The target was a DUF1573 domain-containing protein from Bacteroidota.

Target sequence: MKKLLFTLSLLGLLLSAGLSHGQNVVPVASASPAKAAVINFKATTHDFGKIKMGAPVTAEFTFTNTGNAPLSITSVAPSCGCTVSSYTQEPVLPGKKGFIKATYNAKNPGVFNKSIAVTANTTAQNMQLFIKGEVVN

Starting antibody Fv, with the heavy chain (HC) and light chain (LC) each numbered sequentially: VH: EVQLVQSGAEVKKPGSSVKVSCKASGGSFSMRAYSWVRQAPGQGLEWMGVILPIVDIANYAQKFQGRVTITADESTSTAYMELSSLRSEDTAVYYCARRGYGTRALAYWGQGTLVTVSS VL: NFMLTQPHSVSESPGKTVTISCTRSSGSILNNKVQWYQQRPGSAPTTVIYEDTNRPSGVPDRFSGSIDSSSNSASLTISGLKTEDEADYYCQSQDYSKFNMVFGGGTKLTVL

The predicted pose of the binder on its target:
Amino acid sequence: MKKLLFTLSLLGLLLSAGLSHGQNVVPVASASPAKAAVINFKATTHDFGKIKMGAPVTAEFTFTNTGNAPLSITSVAPSCGCTVSSYTQEPVLPGKKGFIKATYNAKNPGVFNKSIAVTANTTAQNMQLFIKGEVVN
Amino acid sequence: EVQLVQSGAEVKKPGSSVKVSCKASGGSFSMRAYSWVRQAPGQGLEWMGVILPIVDIANYAQKFQGRVTITADESTSTAYMELSSLRSEDTAVYYCARRGYGTRALAYWGQGTLVTVSS
Amino acid sequence: NFMLTQPHSVSESPGKTVTISCTRSSGSILNNKVQWYQQRPGSAPTTVIYEDTNRPSGVPDRFSGSIDSSSNSASLTISGLKTEDEADYYCQSQDYSKFNMVFGGGTKLTVL
Repeated sequence: MKKLLFTLSLLGLLLSAGLSHGQNVVPVASASPAKAAVINFKATTHDFGKIKMGAPVTAEFTFTNTGNAPLSITSVAPSCGCTVSSYTQEPVLPGKKGFIKATYNAKNPGVFNKSIAVTANTTAQNMQLFIKGEVVN
Repeated sequence: EVQLVQSGAEVKKPGSSVKVSCKASGGSFSMRAYSWVRQAPGQGLEWMGVILPIVDIANYAQKFQGRVTITADESTSTAYMELSSLRSEDTAVYYCARRGYGTRALAYWGQGTLVTVSS
Repeated sequence: NFMLTQPHSVSESPGKTVTISCTRSSGSILNNKVQWYQQRPGSAPTTVIYEDTNRPSGVPDRFSGSIDSSSNSASLTISGLKTEDEADYYCQSQDYSKFNMVFGGGTKLTVL
């Protein structure tokens, strides 16, 4: 499409690097690198330690979108015995934070280690979160 | 105040396609999820699919996979549903609906668009 | 995938209480919030209960929602029935691990 871009003056082709003068580069179009959301959890394991039987406990997993595109959580799949009580359902803009809260019901005594599989519209693979502890009488 | 205004009624022949529009006003369009729900005469509500415009992610009910396309145009704050290979059993009122903040409940509904498929 | 089963119709007299059930065929109802919609003839649906038990602003407190985990079901209860409550009622749920939505078959409420 020769007519669309050739009239924009090339100065743009070689100017972007090291030049912030704004003489001739239209940065909006030339700054369209691959957009990607990136989910970055502060911590991926929560250890409750010893907890009382019959008293549910909740962990909060905080993340930041460190990418340059909006992030949406598309799937949260806890393993058996753990539930996701809430999570950020709205899109998380670049630089903003979100959360996932997981609750363990503590009905069975003993040591537990449960996983939560998280999927988002990111280039990254599935993330796994873990909650662990020991239910005591 | 959020309003969803849909395109007008259509009469279509079997084998053709229909594209229904849903213009949103009074709120942030791209940050909300929009679902399409249809209702055949005398029948219940049937979910067709959803789009989240800001990330351009759509998901469809299995029954409509391959025949439905849901899109959004952020510049006009308009969601679209296109249903292809129309049959007489596709005669229905087609609703667009917007999800509420922080919930999957459909808080806002368009007025509905009657699509009649007849030879 | 799962289904939500509702009775086809229920009826009750003005001033009385009616309960409309919604049973989930698979997956836990506890972890997948239930919504209830009212639809009057010729109109779009409106939300009367969301996230199991919450009423939107403007919905009378005689509308209530509940969950029974042992039967994997939700219920919409309408007390102090009024003739204006005559409508079709739909439950709706989802699988939180997916971008999906499922409606129940609907219940026609008649107020005699």

All structures and binding outcomes here were computed, and none was measured.

The first design combined HC V55I with LC Y96N and F99H. HC Val55, in CDR-H2, had rested against target Pro70 and Asn121. In CDR-L3, LC Tyr96 had only grazed target Val76, Tyr87 and Gln89, and LC Phe99 had brushed target Thr74. Applied to the starting design, the edits favored predicted binding, and this design became the parent. HC Ile55 lay against target Ser72, LC Asn96 formed a backbone-to-backbone hydrogen bond with target Val76, and LC His99 packed against target Thr74 and bonded to its backbone. Closer pairing with this target strand may have outweighed the loss of the HC Arg32 salt bridge to target Glu90 and the HC Arg104 hydrogen bond to target Tyr87, but the design could not single out one edit.

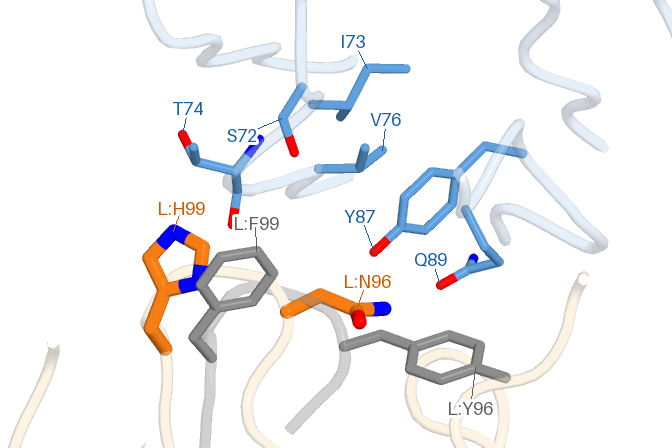
LC Y96N and F99H near target Thr74, Val76 and Tyr87, with old side chains in gray, new ones in orange and target residues in blue. These views use one predicted model apiece and draw its polar contacts as dashes; a bond that most other predictions lack is treated as absent in the text.

LC S28N changed a CDR-L1 serine that had no lasting contact with the target. On this prediction, the edit made binding stronger, and it was carried forward. LC Asn28 only just reached target Thr83, so the contacts did little to explain the gain.

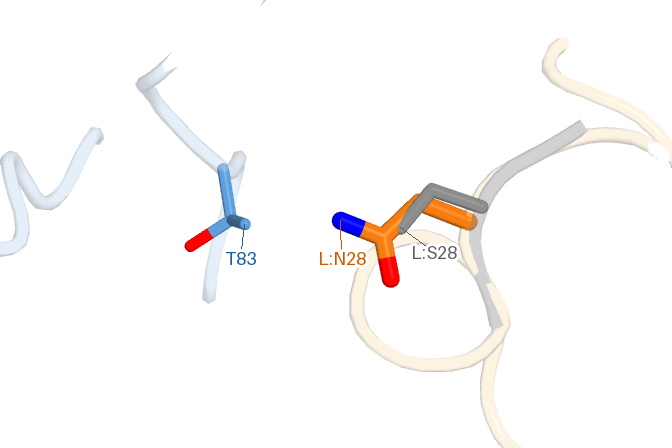
LC S28N beside target Thr83.

LC N31T replaced a CDR-L1 asparagine that sat against target Pro78 and Thr83 and hydrogen-bonded to the backbone of target Val84. When the binder took on this edit, the result was a large loss of predicted binding, and the parent was kept. LC Thr31 held only the contact with target Thr83. Threonine is shorter and branches close to the backbone, so it probably could not reach as far as the amide had.

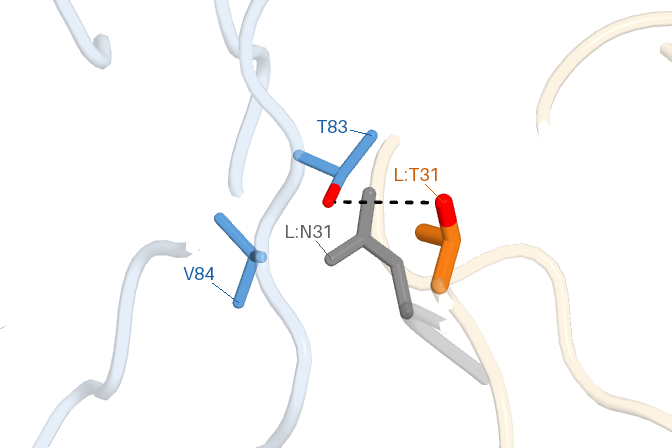
LC N31T near target Thr83 and Val84, with the old binder overlaid on the new pose.

Next came LC K33H, at a CDR-L1 lysine in light contact with target Ser85. It hurt modelled binding to the target and was dropped. LC His33 formed a hydrogen bond to the backbone of target Ser85, so the contacts did not account for the loss. The charge or flexibility of lysine may have mattered more than that bond.

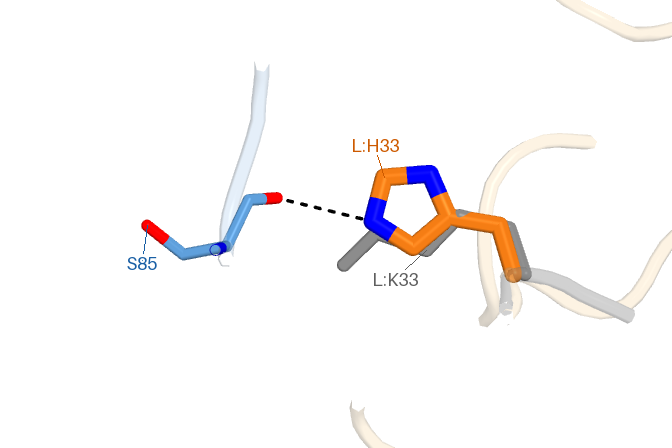
LC K33H beside target Ser85.

LC K98L altered a CDR-L3 lysine that made no consistent contact with the target. Applied to the parent, it was roughly binding-neutral in the prediction and was not kept. LC Leu98 settled against target Ile73 and Thr74, and its backbone hydrogen-bonded to that of Thr74. These added contacts were apparently not enough on their own.

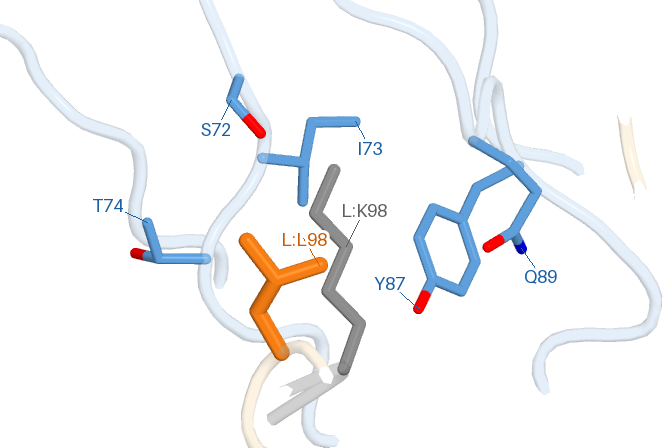
LC K98L among target Ile73, Thr74, Tyr87 and Gln89.

LC K98N put an asparagine in place of the same unengaged lysine. By the prediction, this edit made binding stronger, and the design became the parent. LC Asn98 made the same backbone bond to target Thr74 as leucine had, packed against target Thr74 and Tyr87, and hydrogen-bonded to the backbones of target Ile73 and Gln89. A compact residue able to touch both the Thr74 and Tyr87 stretches of the target seemed to suit the site.

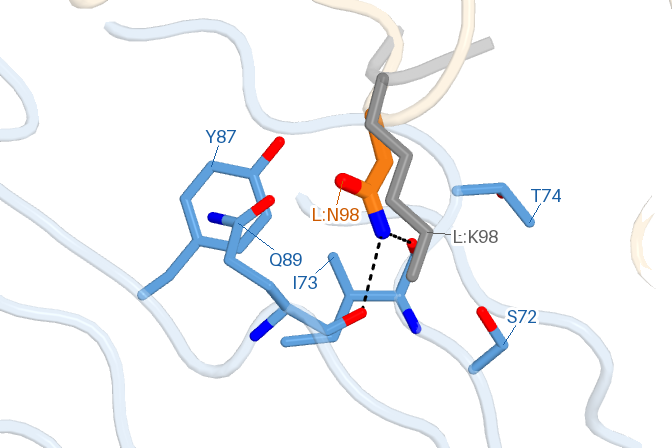
LC K98N among target Ile73, Thr74, Tyr87 and Gln89.

HC Y101R exchanged a CDR-H3 tyrosine that leaned on target Glu90. With this edit in the binder, the computed result was essentially no change in binding, and the tyrosine stayed. HC Arg101 made only glancing contact with target Glu90. No salt bridge appeared, and any attraction between the charges may simply have offset the lost ring packing.

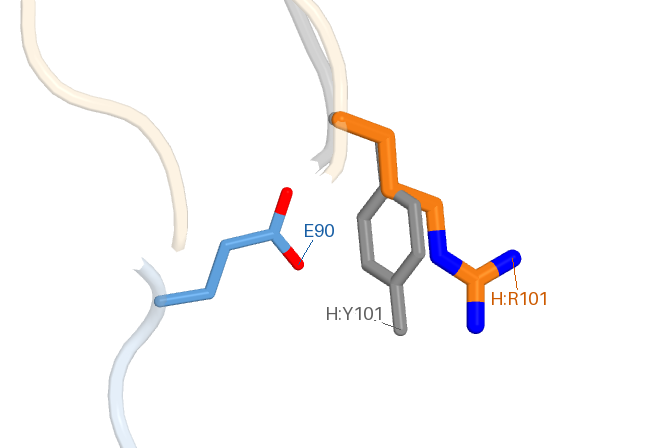
HC Y101R beside target Glu90.

The following design carried HC I54F, at a CDR-H2 isoleucine nestled against target Pro70 and Pro91. It hurt predicted binding and was set aside. HC Phe54 kept target Pro91 but traded Pro70 for Ser72. HC Met31 moved from target Leu93 to Pro70, HC Leu52 came off target Pro91, and HC Arg104 lost its bond to target Tyr87. LC Asn96 and Asn98 gained hydrogen bonds to target Ser75 and Tyr87, respectively. The larger ring probably disturbed the close hydrophobic fit around the target prolines.

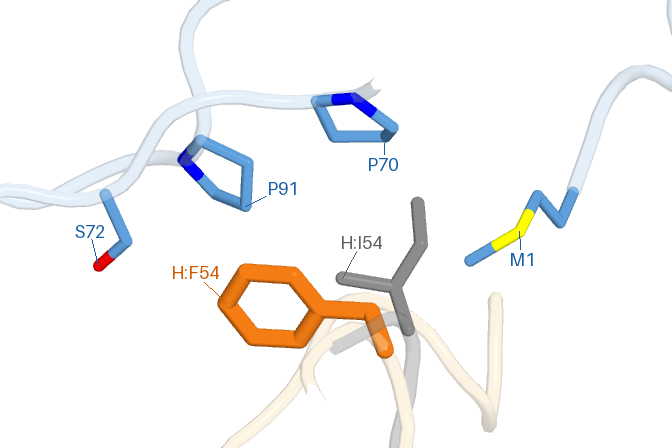
HC I54F near target Pro70, Ser72 and Pro91.

LC N96Y restored the starting tyrosine where asparagine paired with the backbone of target Val76 and packed against Val76 and Ala77. Applied to the parent, it strongly disfavored predicted binding, so the asparagine was retained. LC Tyr96 kept the backbone pairing, added a backbone bond to target Ser75, and lay against target Val76 and Tyr87. HC Arg99 and LC His99 also gained contacts, with target Gln89 and Thr74. However, LC Leu30 left target Thr83, and LC Asn31 lost target Pro78 and Val84. The bulky ring likely pushed CDR-L1 out of place, which suggested that LC Y96N had contributed to the first design's gain.

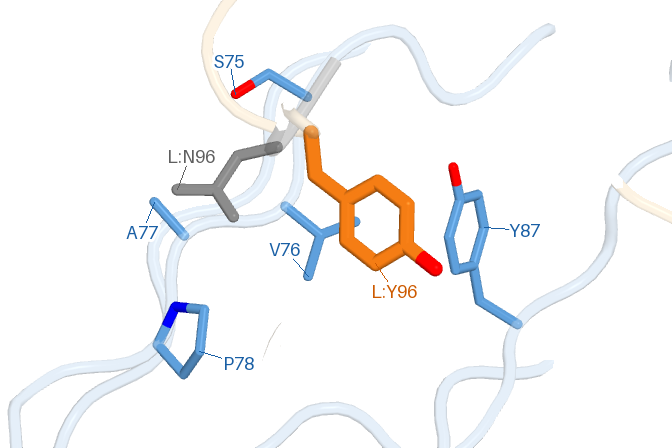
LC N96Y near target Ser75, Val76, Ala77 and Tyr87.

HC Y101R was then combined with LC N31I and N98S. HC Tyr101 had contacted target Glu90, LC Asn31 had held target Pro78, Thr83 and Val84, and LC Asn98 had engaged target Ile73, Thr74, Tyr87 and Gln89. When the binder took on all three, the result was a large loss of modelled binding, and none was kept. The pose shifted: HC Arg101 skimmed target Glu90, LC Ile31 rested on target Ser85, and the LC Ser98 backbone bonded to target Tyr87. LC His99 gained a bond to target Ile73, but HC Arg104, LC Leu30 and LC Lys33 lost their holds on target Tyr87, Thr83 and Ser85. Given the LC N31T result, removing that amide was a plausible cause, though the effects could not be separated.

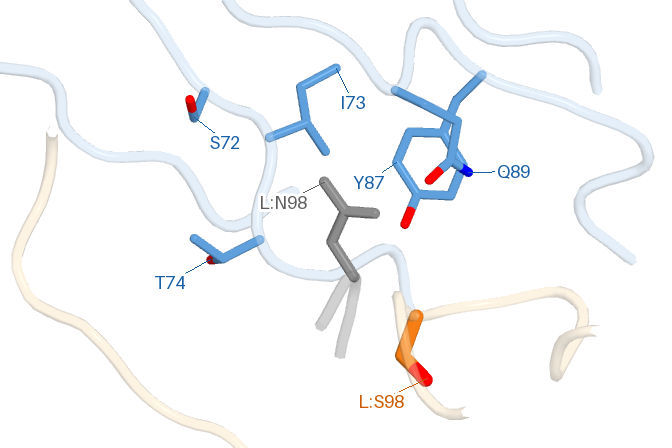
LC N98S near target Thr74, Tyr87 and Gln89.

LC N96I placed isoleucine where asparagine lay against target Val76 and Ala77 and bonded to the Val76 backbone. On this prediction, it made binding much weaker, and the parent stood. LC Ile96 still touched target Val76 but lost the backbone bond, while LC His99 gained packing against target Thr74. As with tyrosine, LC Leu30 came away from target Thr83, and LC Asn31 from target Pro78 and Val84. Both bulkier, more hydrophobic replacements thus appeared to unseat CDR-L1.

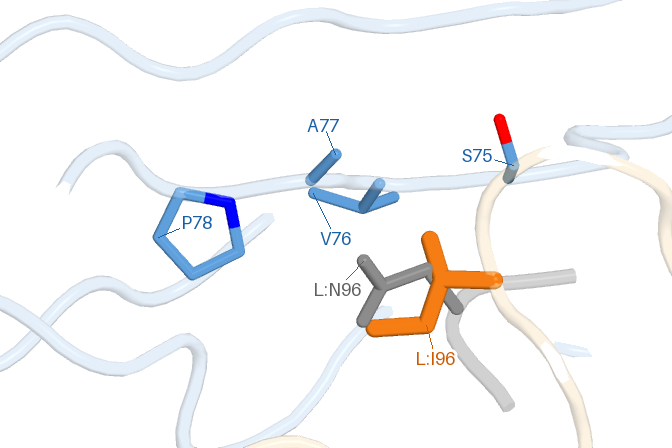
LC N96I near target Ser75, Val76, Ala77 and Pro78.

Another design joined HC R99N with LC S97L and N98Y. HC Arg99, in CDR-H3, had hydrogen-bonded to target Gln89, LC Ser97 had brushed target Thr74, Ser75 and Tyr87, and LC Asn98 had bridged target Ile73 and Thr74 to Tyr87 and Gln89. The set badly hurt predicted binding and was discarded. HC Asn99 and LC Leu97 scarcely reached target Glu90 and Gln89, respectively, while LC Tyr98 bonded to target Ser72 and packed against Ser72 and Thr74. LC Asn96 gave up target Val76 for Ser75, and LC Leu30 lost target Thr83. The larger side chains may have crowded CDR-L3 off its strand pairing, but no single edit could be blamed.

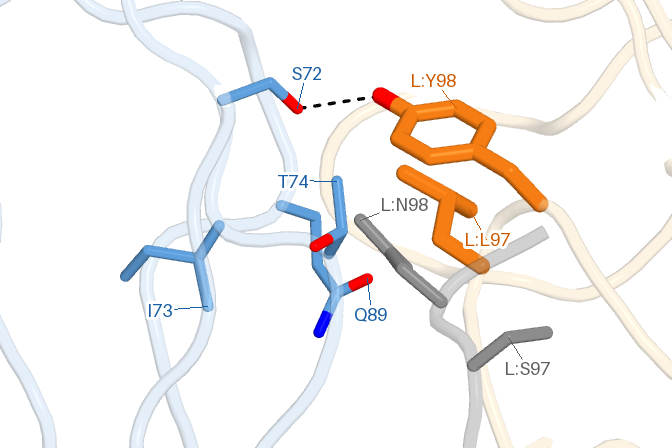
LC N98Y and S97L near target Ser72, Thr74 and Gln89, with the old binder overlaid on the new pose.

LC H99F returned the starting phenylalanine to a position where histidine by now only grazed target Ser72 and Ile73. Applied to the parent, it favored computed binding and was carried forward. LC Phe99 packed against target Thr74, and the HC Arg99 hydrogen bond moved to the backbone of target Gln89. With histidine no longer making its earlier hydrogen bond, a nonpolar ring probably fitted this parent better.

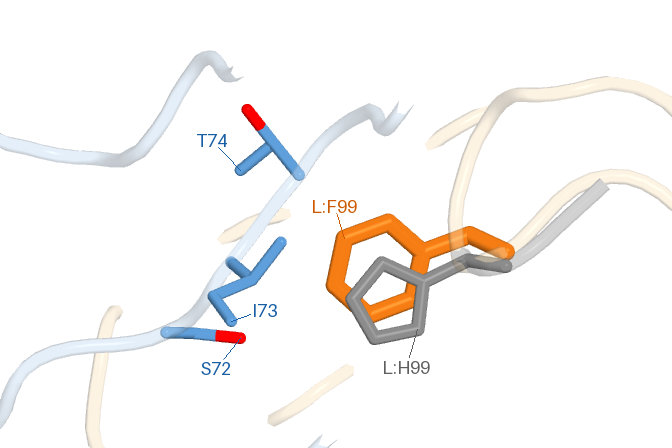
LC H99F near target Ser72, Ile73 and Thr74.

LC N98P replaced the asparagine that bonded to the backbones of target Ile73 and Thr74 and lay against target Thr74 and Tyr87. Once the binder took on this edit, the result was an improvement in predicted binding, and it was kept. LC Pro98 preserved the packing without the hydrogen bonds, and LC Ser97 now bonded to the target Thr74 backbone. HC Arg104 lost its bond to target Tyr87. Compact packing therefore seemed more important here than the amide, and proline may also have stiffened the loop in a suitable shape.

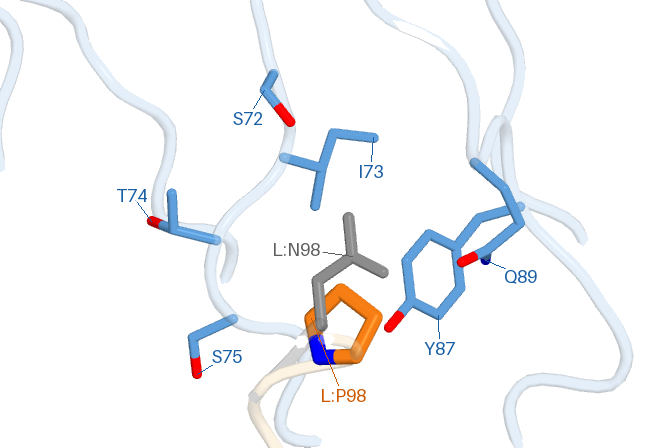
LC N98P near target Ile73, Thr74 and Tyr87.

This design was the best overall, with far better predicted binding than the start, from which it differed by HC V55I and LC S28N, Y96N and K98P.

Final sequence: VH: EVQLVQSGAEVKKPGSSVKVSCKASGGSFSMRAYSWVRQAPGQGLEWMGVILPIIDIANYAQKFQGRVTITADESTSTAYMELSSLRSEDTAVYYCARRGYGTRALAYWGQGTLVTVSS VL: NFMLTQPHSVSESPGKTVTISCTRSSGNILNNKVQWYQQRPGSAPTTVIYEDTNRPSGVPDRFSGSIDSSSNSASLTISGLKTEDEADYYCQSQDNSPFNMVFGGGTKLTVL

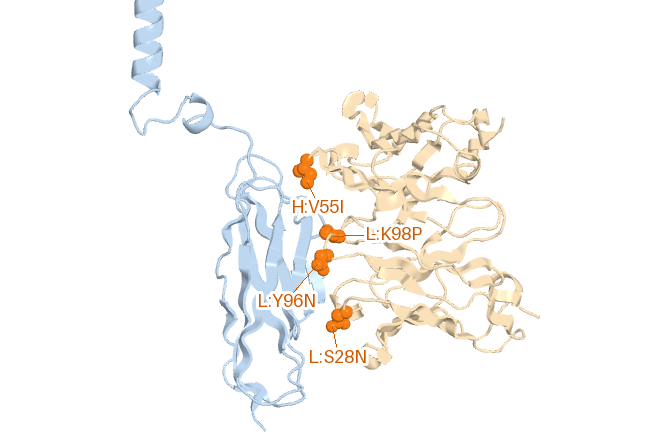
The whole final complex, with the target in pale blue, the binder in pale orange and side chains that differ from the start as orange spheres.

Overall, the predictions favored a light chain fitted closely to the target strands around Thr74 to Pro78 and Thr83 to Tyr87. The clearest preferences were for asparagine at LC 31, reaching the target Val84 backbone, and at LC 96, pairing with target Val76 while leaving CDR-L1 seated. They also favored a compact LC 98, ideally proline, against target Thr74 and Tyr87, along with phenylalanine at LC 99, lysine at LC 33 and, for unclear reasons, asparagine at LC 28.

In the heavy chain, the nonpolar HC Met31, Leu52, Ile54 and Ile55 covered the target patch around Pro70 and Pro91, while HC Arg32 and CDR-H3 engaged target Gln89 and Glu90, although most of these positions were never varied alone. The predictions argued against phenylalanine at HC 54, bulky hydrophobic residues at LC 96 and beta-branched residues at LC 31. Extra contacts at an edited position were a poor guide, especially when a neighboring loop lost its own.